The target is an anti-anti-sigma regulatory factor from Actinocorallia, shown here as what may be one domain of the protein.

Target sequence: MSEQSAPQQRPTGAPAFRATTLRYGSHRLLMLAGTLDASAVAGLEAALLPLLQEEVRTPLIVDLEDAVDIADVVHPTLMEAARLAAERNVTMTFGCSSERLLQALRAMGALRFMSLWESTPDAVEAALTR

Starting binder, an 81-residue minibinder and the first working design: MSEAEKRKKKLYEYAKELTLLEMEIYIEQNRDKMSEESIEKLAEAVLKELEEQKKVIEEADDDEVILDPNFFAEAIYNALQ

A model of the two together, with the target as the first chain:
Amino acid sequence: MSEQSAPQQRPTGAPAFRATTLRYGSHRLLMLAGTLDASAVAGLEAALLPLLQEEVRTPLIVDLEDAVDIADVVHPTLMEAARLAAERNVTMTFGCSSERLLQALRAMGALRFMSLWESTPDAVEAALTR
Amino acid sequence: MSEAEKRKKKLYEYAKELTLLEMEIYIEQNRDKMSEESIEKLAEAVLKELEEQKKVIEEADDDEVILDPNFFAEAIYNALQ
Repeated sequence: MSEQSAPQQRPTGAPAFRATTLRYGSHRLLMLAGTLDASAVAGLEAALLPLLQEEVRTPLIVDLEDAVDIADVVHPTLMEAARLAAERNVTMTFGCSSERLLQALRAMGALRFMSLWESTPDAVEAALTR
Repeated sequence: MSEAEKRKKKLYEYAKELTLLEMEIYIEQNRDKMSEESIEKLAEAVLKELEEQKKVIEEADDDEVILDPNFFAEAIYNALQ
């Protein structure tokens, strides 16, 4: 058995970051799950930013309902996404039903640039009523 | 139920709600121009597509699901023939 001098410890109860994209007709849904921390930044950038640069400019609904935690380190990525959405006239809404995460997002100043809704259904409706 | 199964169920419920909403909006906006037969054809096509959407989602990679972007336009065209 080789020495695991840099073991990959399994964090108990802290699910890994995951992103899943659904493309349906004229809409896109990005589901972000797990822990959005420093280790998730590269995956978040790879999943989110290219969608805002596609030739299609259809609404993008970002579902945060399965996110367990959102760290300040992802704030620059979320700001860049908001900048791209505005630049390219892409409607982007976020749904999050965790009051703790909503408060965390508000505390980091996310409301200045995020269209943040208290559920994904609300975020969908907001995006579709333009 | 596994995390993957939960995500796929959520994706299906989203796609289903959106598909049904688009059908309701179209019918409401066009009821003076559609026969009852055309409405029934559209509804049948939508219900069949929901079954196909479920299969596509169940079989998809965990990272990306693509549903037919032209389904609804084709269903309308066929219902009006």

Structures and binding effects alike were calculated by computer, and none of them was measured.

## Candidate 1: L67M

The substitution L67M, in the binder's first strand, scored below the working design. Leu67 had packed against the target's Leu22 and Tyr24, while its backbone hydrogen-bonded with the backbone of target Arg23. With Met67, the model no longer placed the binder confidently, so no new contacts can be read. Methionine is also nonpolar, so the loss may reflect a poorer fit of its longer, more flexible side chain. Leu67 was kept.

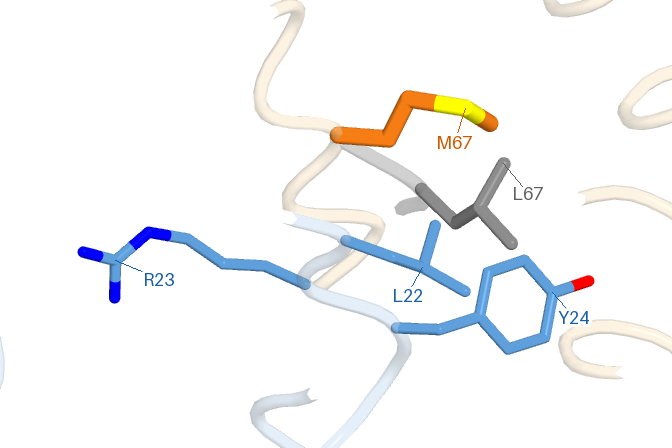
Close-up of L67M, with the old leucine in gray, the new methionine in orange and the target's Leu22, Arg23 and Tyr24 in blue. These views use one predicted model apiece and draw its polar contacts as dashes; the text goes by what most predictions agree on, which may be fewer bonds.

## Candidate 2: P69I

P69I, at the start of the binder's third helix, was expected to be a weaker binder than the working design. Pro69 had only grazed the target's Gly25, and the variant had no reliably modelled interface to compare. Isoleucine is bulkier and lacks proline's rigid ring, and either difference might matter here, but the contacts do not settle which. The working design stayed as it was.

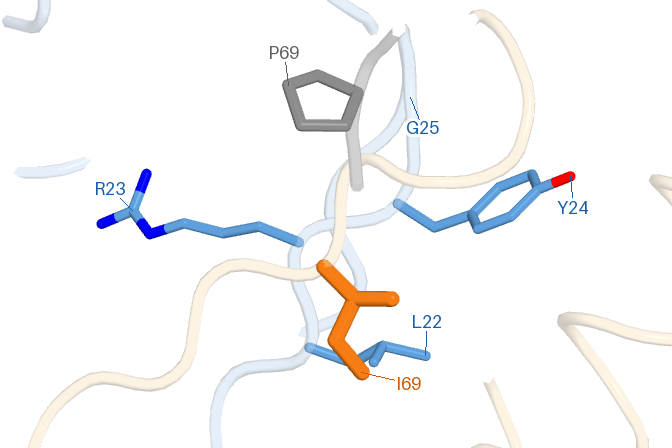
Close-up of P69I, laid onto the earlier design's pose, with the target's Leu22, Arg23, Tyr24 and Gly25.

## Candidate 3: Y14W, A15W

Two neighbors in the binder's first helix changed together, Y14W and A15W, and the pair scored below the working design. Tyr14 had packed on target Leu29, and Ala15 had lightly touched target Leu22. The model gave no dependable placement for either tryptophan. Two large aromatic side chains may have been too much bulk for this part of the interface, though the pair cannot show which one did the harm. Neither was carried forward.

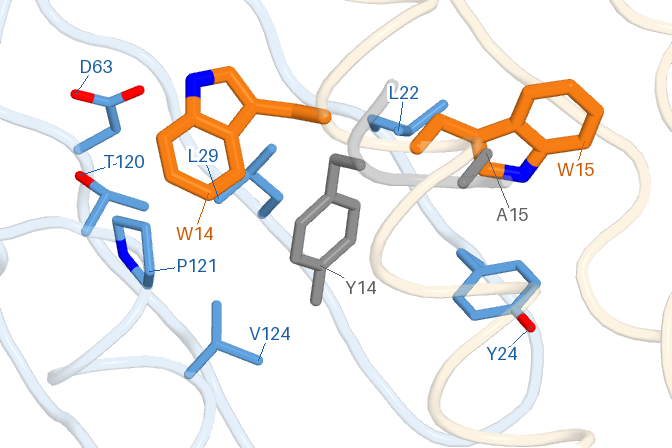
Close-up of Y14W and A15W, with the target's Leu22, Tyr24, Leu29, Asp63, Thr120, Pro121 and Val124.

## Candidate 4: L18V

L18V, also in the first helix, scored level with the working design. Leu18 had packed on the target's Tyr24 and His27, and Val18 kept both contacts. Valine is smaller but still nonpolar, which probably explains why so little changed. With no gain, Leu18 remained.

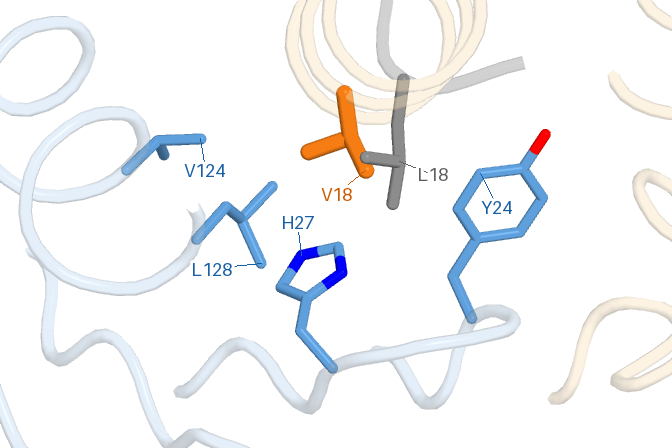
Close-up of L18V, with the target's Tyr24, His27, Val124 and Leu128.

## Candidate 5: K10H, L67Q

This candidate joined K10H in the first helix to L67Q in the first strand, and it fell far below the working design. Lys10 had packed on target Met31 and formed salt bridges with target Asp63 and Asp66; Leu67 had covered target Leu22 and Tyr24. No trustworthy interface was modelled for the variant. Histidine carries positive charge less reliably than lysine, and glutamine is polar where leucine was greasy, so either substitution could have contributed. Both were dropped.

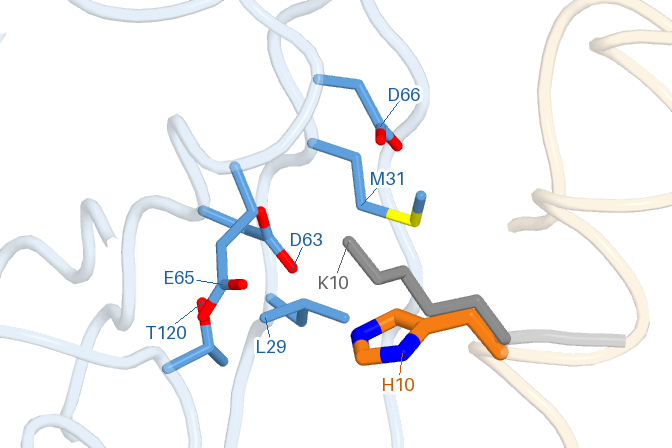
Close-up of K10H, laid onto the earlier design's pose, with the target's Leu29, Met31, Asp63, Glu65, Asp66 and Thr120.

## Candidate 6: L67E

L67E on its own was expected to be a much weaker binder than the working design. The leucine's packing on target Leu22 and Tyr24 was again what stood to be lost, and the model could not position the variant with confidence. A negative charge is a poor match for a largely nonpolar contact, which is the likely reason. Leucine stayed at position 67.

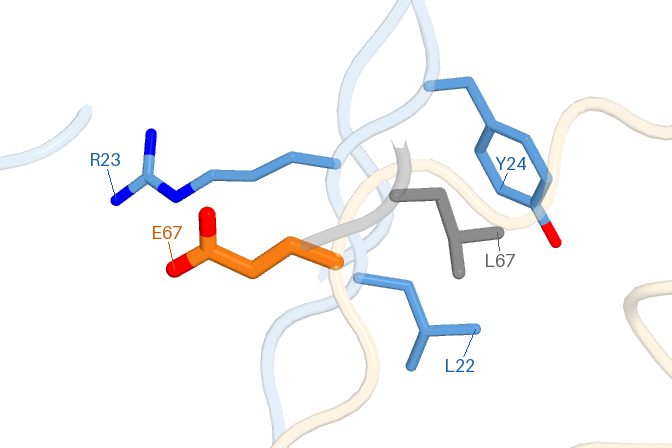
Close-up of L67E, with the target's Leu22, Arg23 and Tyr24.

## Candidate 7: L11A

L11A, in the first helix, scored below the working design. Leu11 had packed on the target's Thr20 and Met31. Alanine keeps the nonpolar character but has far less side chain to fill the space, so lost packing is a reasonable inference, even though the variant's own pose was too uncertain to confirm it. Leu11 was retained.

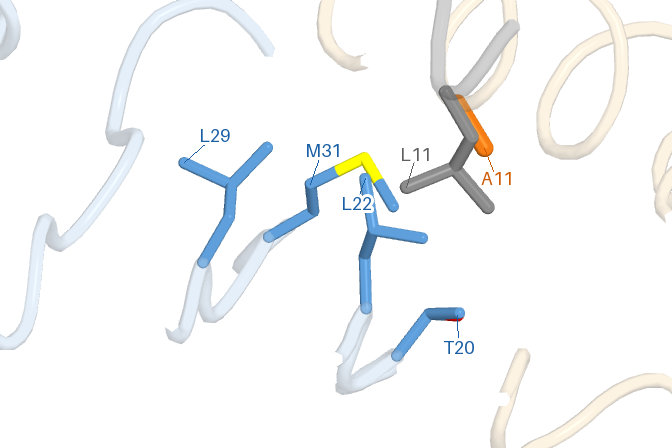
Close-up of L11A, with the target's Thr20, Leu22, Leu29 and Met31.

## Candidate 8: Q53E

Q53E, in the binder's second helix, scored above the working design and replaced it. The contact at the site hardly explains this: Gln53 had only brushed target Tyr24, and Glu53 did the same. Elsewhere, binder Arg7 now packed on target Thr20, Lys10 packed on target Asp66, and the backbone of Leu67 hydrogen-bonded with that of target Gly25. How a new negative charge at position 53 would bring about those changes is unclear.

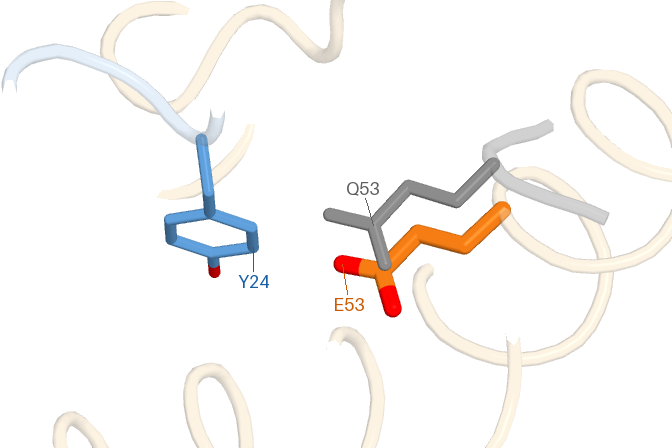
Close-up of Q53E, with the target's Tyr24.

## Candidate 9: L18M

L18M, tried on the new working design, made no real difference to the score. Met18 held the contacts with target Tyr24 and His27 and added one with Leu128. Around it, Leu11 and Tyr14 gained packing on target Leu22, and Tyr14 also reached Val124. Against that, Tyr14 lost its packing on target Met31 and its hydrogen bond to target Asp63, and Lys10 lost its packing on Asp66. These gains and losses may have offset each other. Leu18 was kept.

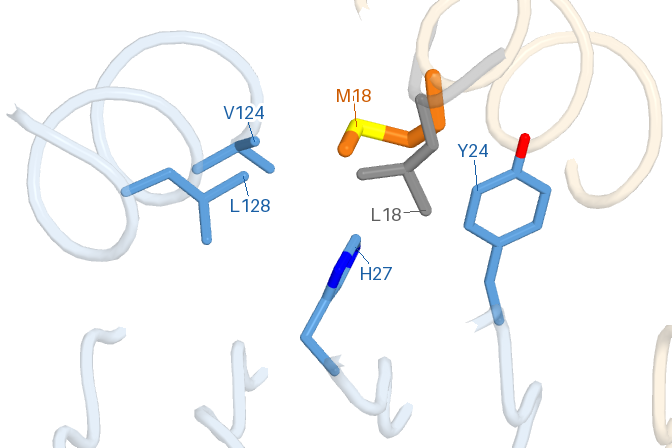
Close-up of L18M, with the target's Tyr24, His27, Val124 and Leu128.

## Candidate 10: A15L

A15L, in the first helix, scored far below the working design. Ala15 had made light contact with target Leu22 and Tyr24, and no firm pose was found once leucine took its place. Since leucine is nonpolar like alanine, its greater size is the likelier problem. Ala15 remained.

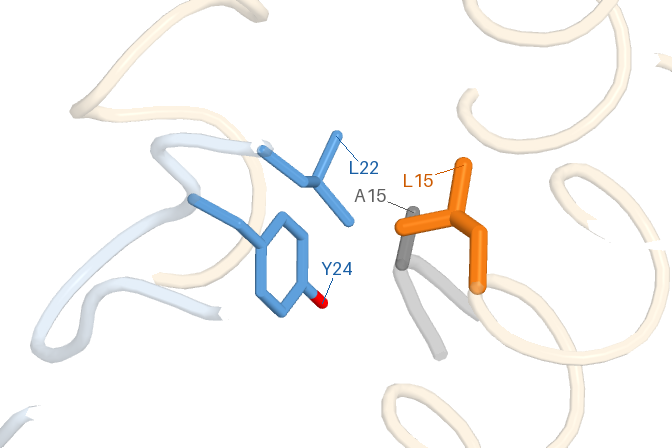
Close-up of A15L, with the target's Leu22 and Tyr24.

## Candidate 11: E17Q

E17Q, in the first helix, was expected to be a far stronger binder than the working design, and it became the new one. Glu17 had packed on target Pro121. Gln17 kept that packing, added Val124, and its side chain hydrogen-bonded to the backbone of Pro121. Nearby, Leu18 gained packing on target Val124 and Leu128, and Leu21 on target Glu125. Two contacts disappeared: the backbone hydrogen bond between Leu67 and target Gly25, and the packing of Pro69 on target Tyr24. Removing a negative charge close to the target's Glu125 may have helped.

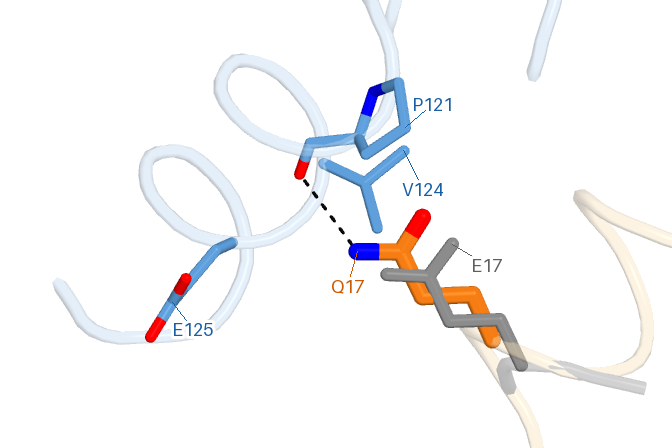
Close-up of E17Q, with the target's Pro121, Val124 and Glu125.

## Candidate 12: D62G

D62G, in the loop before the binder's first strand, scored about the same as the working design. Asp62 had no lasting contact with the target, and Gly62 merely brushed target Arg18. The neighboring binder residue, Asp63, lost a hydrogen bond to target Thr20. With so little contact at position 62 to begin with, a small effect is unsurprising. Asp62 stayed.

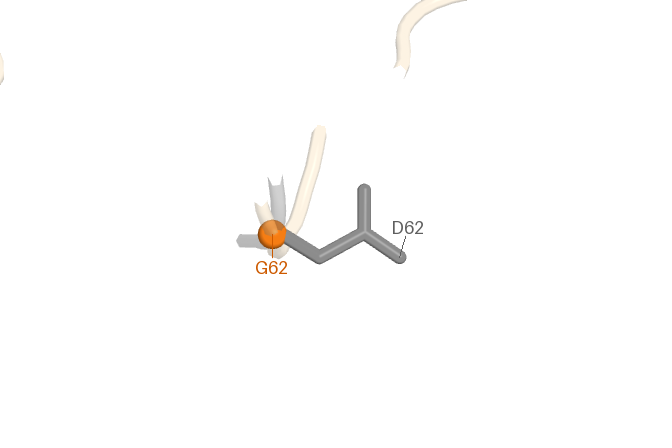
Close-up of D62G, where no target residue lies close enough to be drawn.

## Candidate 13: E64P, F72L

E64P in the first strand and F72L in the third helix were tried together, and the result matched the working design. Glu64 had formed a salt bridge with target Arg23; Pro64 packed on Arg23 and Thr21 instead. Phe72 had barely met target Tyr24, and Leu72 had no lasting contact. Binder Asp63 lost its salt bridge with target Arg18 but gained contacts with Thr20 and Thr21. New packing may have made up for the lost charge pairing, though the pair leaves each substitution's share unknown. Neither was kept.

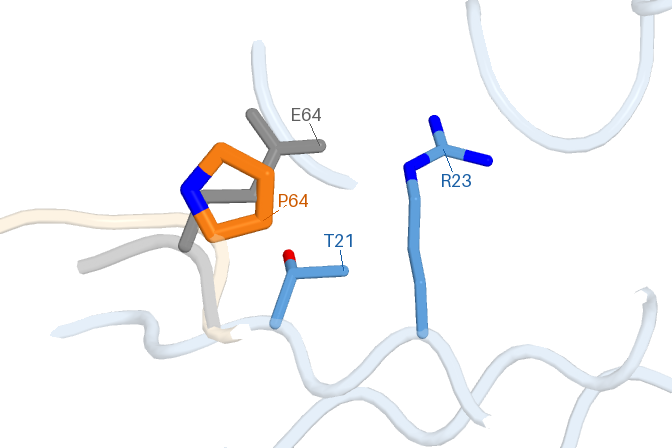
Close-up of E64P, with the target's Thr21 and Arg23.

## Candidate 14: E22L, L67E

E22L in the first helix was paired with L67E in the first strand, and the candidate scored far below the working design. Glu22 had packed on and hydrogen-bonded to target His27, while Leu67 still covered target Leu22 and Tyr24. The variant's interface could not be modelled with confidence. L67E had been just as damaging alone, so a charge in this nonpolar contact may again account for much of the loss; the part played by E22L stays open. Both were rejected.

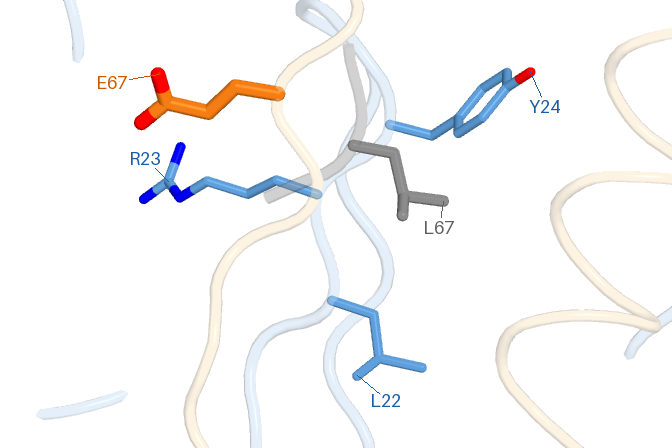
Close-up of L67E, with the target's Leu22, Arg23 and Tyr24.

## Candidate 15: T19I, I25N

T19I and I25N, both in the first helix, together scored above the working design and were carried forward. Ile19 packed on target Tyr24, as Thr19 had, while Asn25 only skimmed target Leu128, where Ile25 had packed. Glu22 gained a hydrogen bond to target Tyr24, Ala15 packed on target Leu22, and the backbone of Asp62 hydrogen-bonded to target Thr20. Salt bridges from Lys10 to target Asp63 and from binder Asp63 to target Arg18 were lost, as was Leu18's packing on Tyr24. A more nonpolar side chain against Tyr24 may have helped, but the two substitutions were never separated.

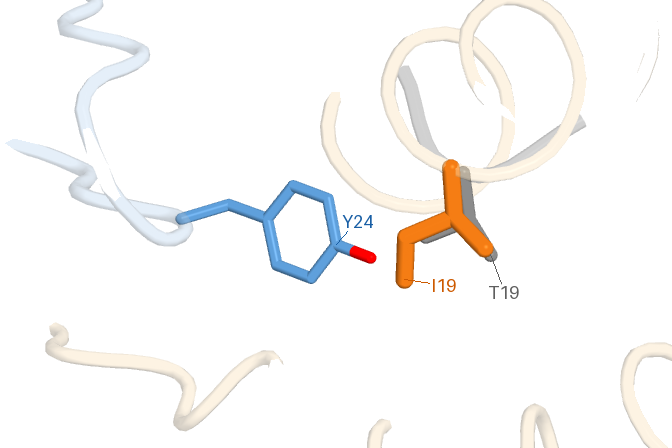
Close-up of T19I, with the target's Tyr24.

## Candidate 16: L18M, E64P

L18M and E64P, each seen before in other candidates, were combined here and were expected to give a much weaker binder than the working design. Met18 kept target His27 and Leu128, gained Leu22 and Leu29, and lost Val124. Pro64 gave up the salt bridge with target Arg23 and only touched Thr21. Ala15, Leu21 and the backbone of Asp62 also lost contacts. These losses point the right way but do not clearly explain so large a drop. Leu18 and Glu64 stayed.

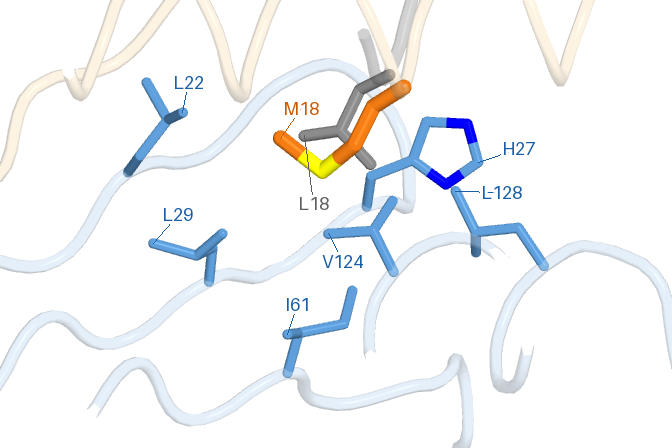
Close-up of L18M, with the target's Leu22, His27, Leu29, Ile61, Val124 and Leu128.

## Candidate 17: M34L, D63E

M34L, in a loop, and D63E, in the loop before the first strand, left the score essentially unchanged. Neither Met34 nor Leu34 had a lasting target contact. Glu63 kept the backbone hydrogen bonding with target Thr21 that Asp63 had made, and both side chains are negatively charged, which fits the lack of change. The working design stood.

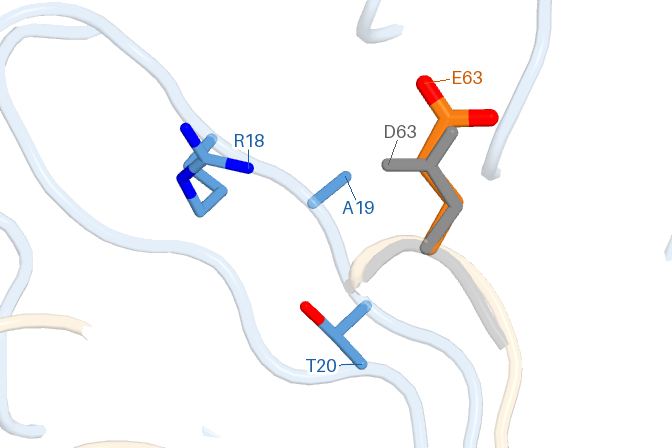
Close-up of D63E, with the target's Arg18, Ala19 and Thr20.

## The final design

The best design overall was therefore the one from candidate 15, carrying Q53E, E17Q, T19I and I25N. It scored far above the starting design, and its predicted interface was confident.

Final binder: MSEAEKRKKKLYEYAKQLILLEMENYIEQNRDKMSEESIEKLAEAVLKELEEEKKVIEEADDDEVILDPNFFAEAIYNALQ

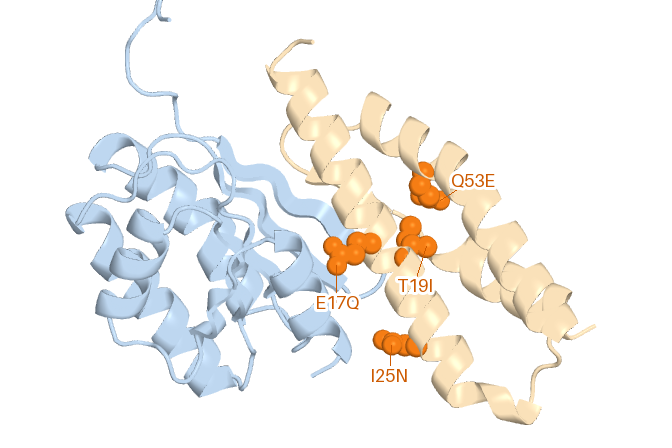
The whole final complex, with the target in pale blue, the binder in pale orange and the side chains that differ from the start as orange spheres.

## What this target wants from a binder

The predictions favor a first helix that is nonpolar where it meets the target, with polar groups at its margins. Leucine suits position 11, where alanine was too small. Position 15 favors alanine, since leucine there cost a great deal. Position 18 tolerated valine or methionine when changed alone, though methionine fared badly alongside E64P. At position 17, neutral glutamine was preferred to glutamate beside target Pro121 and Val124. Isoleucine at 19 looks promising against Tyr24, but it was tested only together with I25N.

In the first strand, position 67 carries the clearest lesson: it needs leucine against target Leu22 and Tyr24. Methionine was worse and glutamate far worse. Backbone hydrogen bonds from this strand to the target's Thr21 and Arg23 run alongside that packing.

Charge belongs at the edges. Lysine at 10 faces target Asp66, and glutamate at 64 faces target Arg23; both are sensible to keep, although their replacements were tried only in combinations. Proline at 69 was favored over isoleucine, and glutamate at 53 over glutamine, for reasons the contacts leave open. Above all, the predictions advise against placing charge at position 67 or extra bulk at position 15.